The target was a DUF86 domain-containing protein from Actinomycetes. Its site was a largely helical surface with an adjoining loop, and the binder was a nanobody.

Target sequence: MTDDARVSRVLDDVKQFARTAERIVGRGREAFVDPDDDIVRRAGRSVIIDVSAAVDRLPDDFRARFPDVPWRDIRDTRNYVAHQYDGVRDDLIWSTLTSHLPALVRRLCDS

Starting nanobody: DVQLVESGGGLVQPGGSLRLSCAASESISNFLYTAWYRQGPGEQRELVAVIGIYGSTKYADSVKGRFTISRDNAKNMVYLLMSNLRPEDTAVYYCNRDADGPWGQGTQVTVSS

Numbering runs sequentially along each chain, not by an antibody scheme. Nothing was measured: the structures were predicted, and each effect came from comparing those computed interfaces. Each variant was made from the incumbent, the best design so far, and compared with it.

The first variant combined L32R and G52L. The binder's L32, in CDR1, had rested against target P70, I74 and H100, with a backbone hydrogen bond to H100, while G52, in CDR2, grazed P70 and D73. The pair was predicted to impair binding severely, and no reliable pose emerged. Charge on a nonpolar patch or bulk in a tight spot could have been responsible.

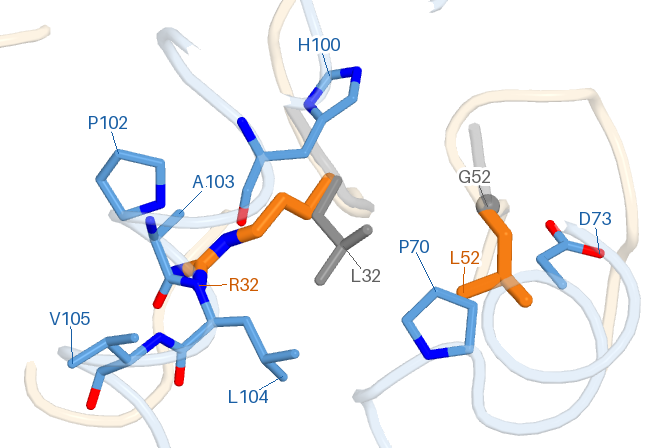
L32R and G52L on the earlier pose near target P70, D73 and H100, with old side chains gray, new ones orange and target residues blue. Each close-up shows one of several predicted models, with close polar atoms joined by dashes; only those that persist from model to model count as bonds in the text.

G52R came with R97Q, replacing that same glycine and a CDR3 arginine with no consistent target contact. By the model, this variant was far less likely to bind. It had no dependable placement; position 52 may have lacked room, though neither swap was tested alone.

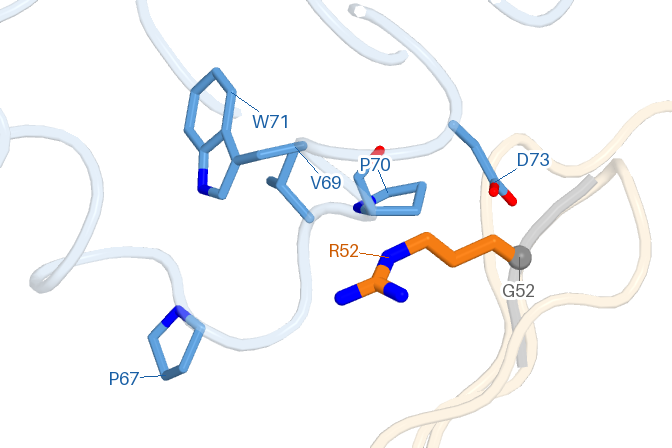
G52R on the earlier pose, near target P70, W71 and D73.

Next, S56Q was paired with R97F. The binder's S56, in CDR2, had hydrogen-bonded to target D73, whereas R97 had no lasting partner. Predicted binding diminished sharply, leaving the complex uncertain. Glutamine may have been too long to reproduce serine's bond, but the accompanying swap could also have mattered.

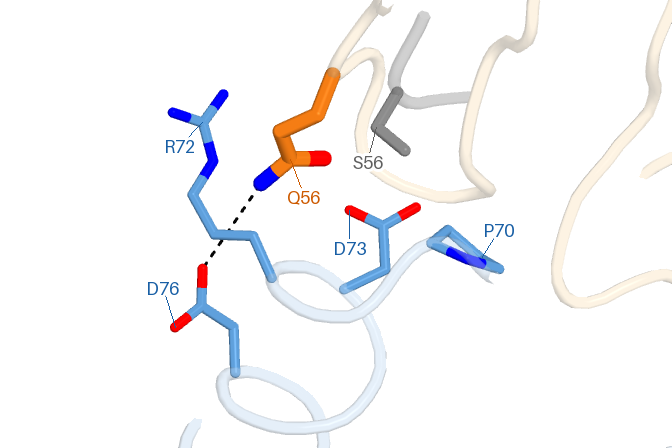
S56Q beside target R72, D73 and D76.

S56P changed that D73-bonding serine alone. It was predicted to be highly damaging, with no credible pose. Proline has neither a hydroxyl nor a backbone NH to offer a carboxylate, and it probably also strained the CDR2 turn.

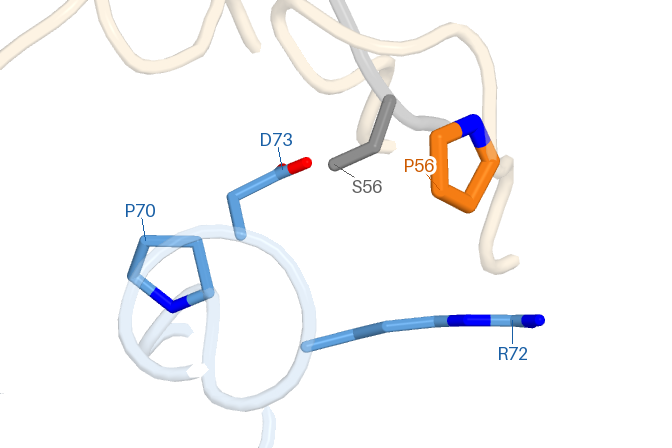
S56P beside target P70, R72 and D73.

I53A and K58I altered CDR2 together. I53 had bonded to target D73 through its backbone, and K58 had brushed P67. The model made binding much less likely and gave no trustworthy arrangement. Alanine could have kept a backbone bond, so the old contacts offered no clear explanation.

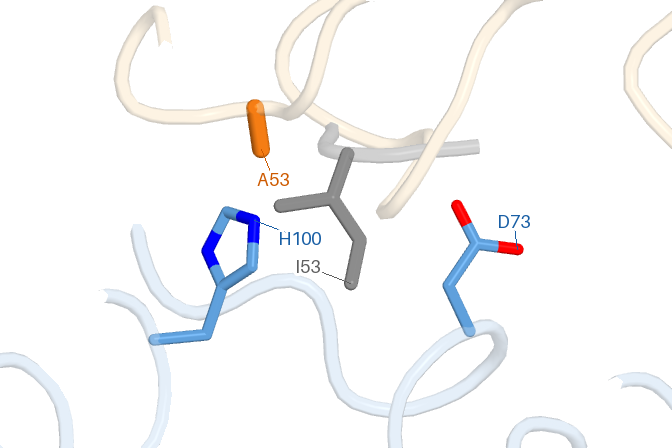
I53A near target D73 and H100.

V50L lengthened a CDR2 residue that had lightly touched target P67 and D68. The swap was predicted to be tolerated, with no real gain, and the incumbent stayed. Leucine reached P70, and small adjustments included binder Y33 meeting target H100. Apparently an extra carbon fitted here without adding much.

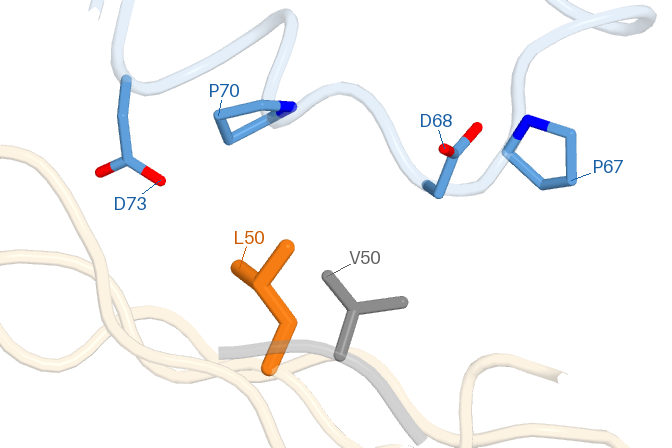
V50L among target P67, D68, P70 and D73.

A35Y in CDR1 and D100S in CDR3 replaced binder residues that had no regular contact with the target. Together they were predicted to impair binding greatly. No convincing pose remained, and direct contacts did not explain why. A bulky tyrosine might have disturbed the nanobody's own packing.

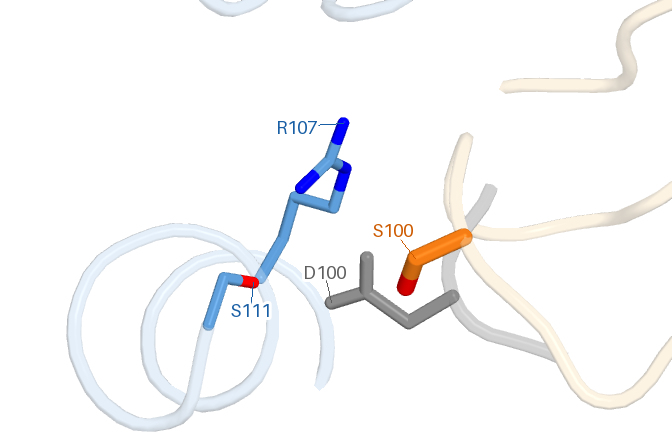
D100S on the earlier pose, near target R107 and S111.

Y54Q removed a CDR2 ring that had lain against target D73, T77 and Y80, at a position whose backbone bonded to D73. Predicted binding was essentially unchanged, so the swap was not kept. Glutamine only skimmed D73 and Y80, but new hydrogen bonds, including binder R97 to target S95 and binder D98 to target S99, may have compensated.

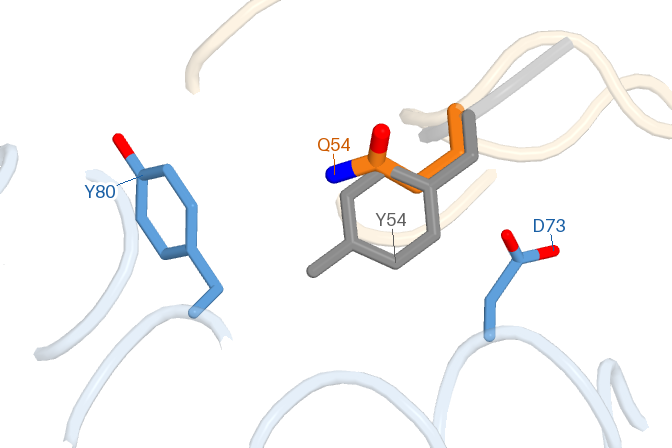
Y54Q near target D73 and Y80, with the old binder laid onto the new pose.

L32T shortened the leucine that had sat against target P70, I74 and H100. This was predicted to diminish binding drastically, and the model could not place the nanobody reliably. Smaller and more polar, threonine probably could not fill the nonpolar patch that leucine had covered.

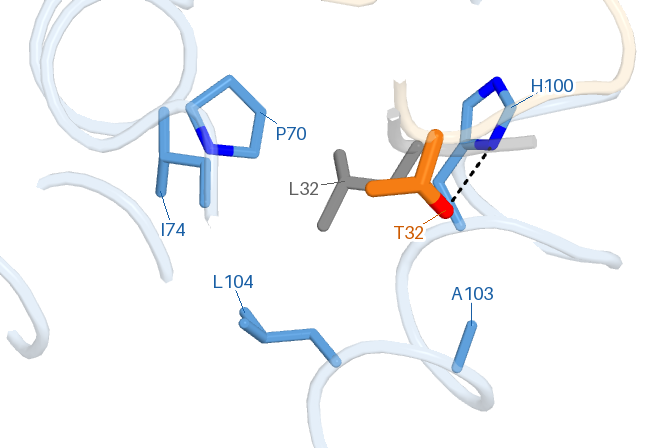
L32T among target P70, I74, H100 and L104.

K58G removed the binder side chain that had only grazed target P67. The variant was much less likely to bind, by the model, and lacked a well-defined pose. So faint a contact hardly explained this; glycine may instead have loosened the strand supporting CDR2.

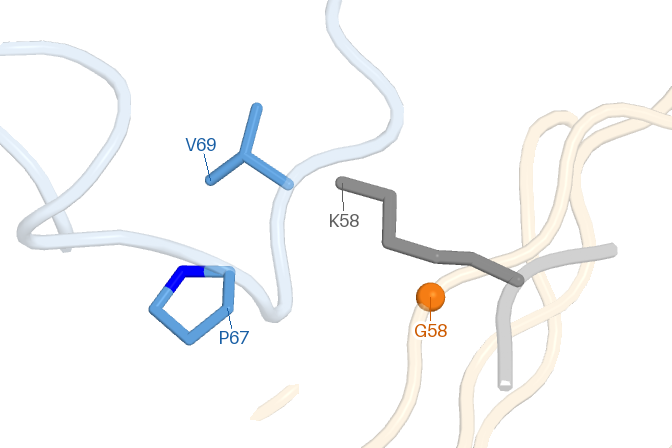
K58G beside target P67 and V69.

K58N revisited that lysine near P67, alongside A99G in CDR3, where alanine had lightly touched target D68 and R107. The pair was predicted to improve binding and became the incumbent. N58 hydrogen-bonded to the backbone of P67, while G99 kept alanine's faint contacts. In CDR1, S29 gained a bond to target R89, and N30 gained bonds to L92 and S95. Asparagine's short amide plausibly suited the exposed loop backbone, but the credit could not be divided between the swaps.

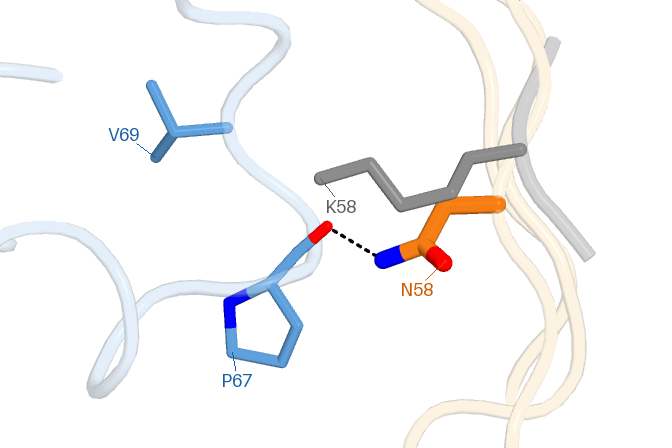
K58N beside target P67 and V69.

G99Q then put a side chain on the new glycine, which had skimmed target D68 and R107. It was predicted to impair binding and was dropped. Glutamine pressed against D68, while binder S29 lost its bond to R89 and N30 lost those to L92 and H100. The added bulk probably nudged the nanobody out of position.

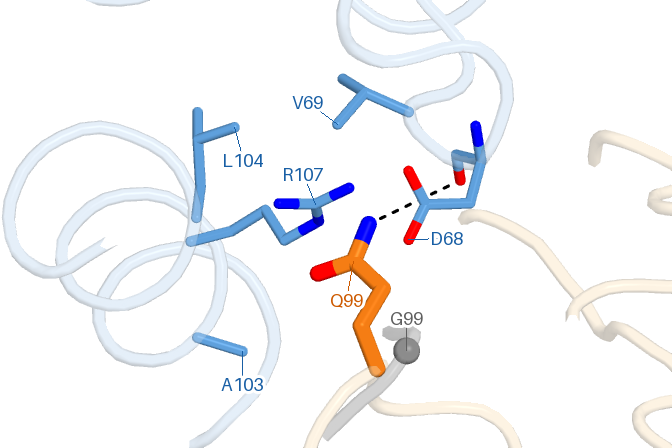
G99Q among target D68, A103, L104 and R107.

L32N and I53H were tried together. In the incumbent, L32 had contacted target I74 and H100, while I53 had leaned on L92 and kept its backbone bond to D73. The combination was predicted to be severely damaging, with no settled pose. Both swaps made a greasy side chain more polar, and the result was consistent with L32T, although histidine could have contributed.

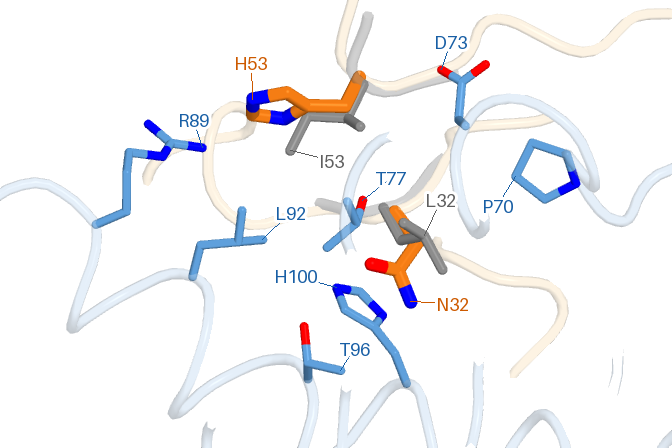
L32N and I53H on the earlier pose, near target P70, D73, L92 and H100.

Y54R replaced the tyrosine then lying across target D73, D76 and T77 and bonding to D73 through its backbone. The model judged this variant less likely to bind, so it was discarded. Despite the nearby aspartates, arginine formed no salt bridge and only brushed Y80. CDR1 also lost bonds to R89, L92 and H100. As with glutamine, the ring's packing disappeared, but this time the gains elsewhere apparently fell short.

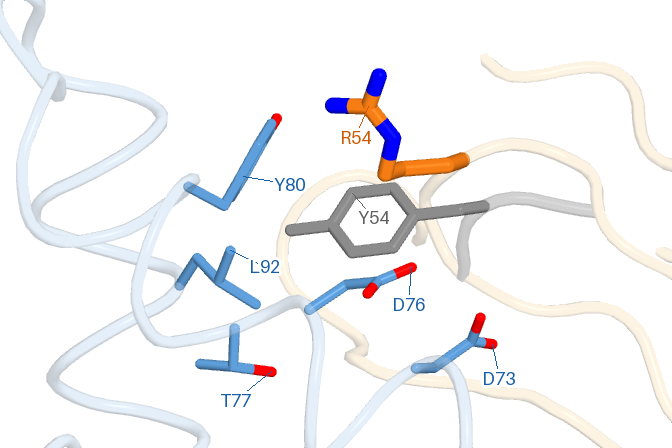
Y54R near target D73, D76, T77 and Y80.

Y33F was combined with D98F. The binder's Y33 had covered target D68, V69 and P70, while D98 had hydrogen-bonded to H100 and touched A103. Predicted binding diminished steeply, and no believable complex resulted. Both swaps removed hydrogen-bonding groups, and the second also added bulk, so either might have been at fault.

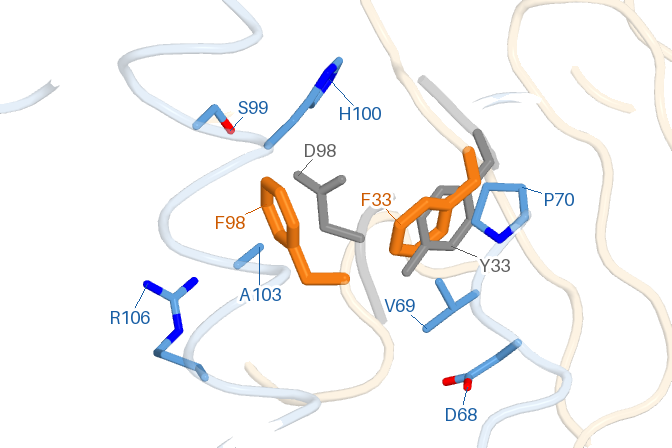
Y33F and D98F near target D68, P70, H100 and A103.

N30K changed a well-connected CDR1 residue. Asparagine had nestled against target D91 and L92, bonded to the backbone of L92, and used its own backbone to bond with S95 and H100. The swap was predicted to boost binding greatly and became the incumbent. Lysine itself only grazed S99 and H100. However, binder S29 switched its backbone bond from R89 to H100, and L32 gave up its own bond to H100 while gaining packing against P70 and A103. The benefit probably came from CDR1 reseating, rather than from any direct lysine contact.

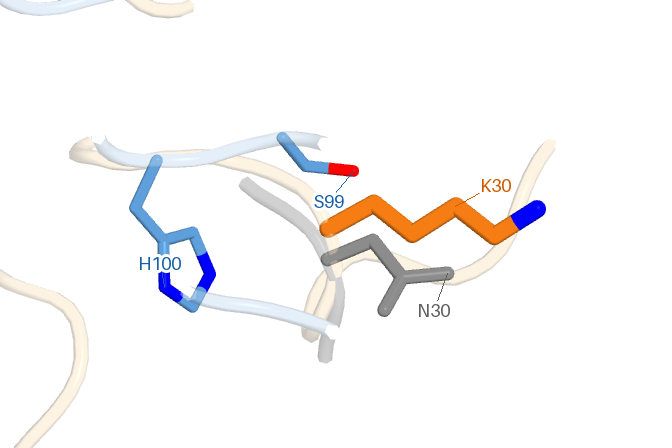
N30K near target S99 and H100, with the old binder laid onto the new pose.

The best design overall carried N30K, K58N and A99G. It was predicted to bind far better than the start, and its modelled interface was a confident one.

Final nanobody: DVQLVESGGGLVQPGGSLRLSCAASESISKFLYTAWYRQGPGEQRELVAVIGIYGSTNYADSVKGRFTISRDNAKNMVYLLMSNLRPEDTAVYYCNRDGDGPWGQGTQVTVSS

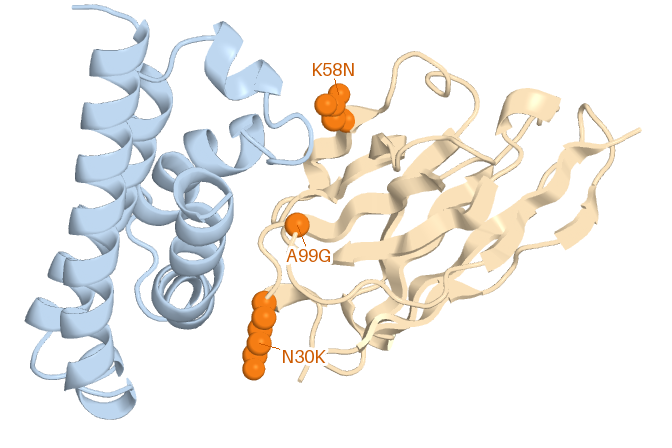
The whole final complex, with the target pale blue, the binder pale orange and side chains that differ from the start as orange spheres.

Overall, the predictions favored a nonpolar anchor, binder L32, against target P70, H100, A103 and L104. They also favored hydrogen-bond donors around target D73, supplied by the backbone of binder residues 53 to 56 and the S56 side chain. Along the target's loop, Y33 covered D68 to P70 and bonded to D68 and R107, L47 and V50 added packing, and N58 met the P67 backbone. Binder D100 formed a salt bridge with target R106.

The model preferred lysine to asparagine at binder position 30 and glycine to glutamine at 99. It allowed leucine at 50 and, on the starting background, glutamine at 54. The things to avoid were a small polar residue at 32, proline at 56, glycine at 58 and arginine at 54. Large residues at 52 also looked risky, though they were only tried alongside other swaps.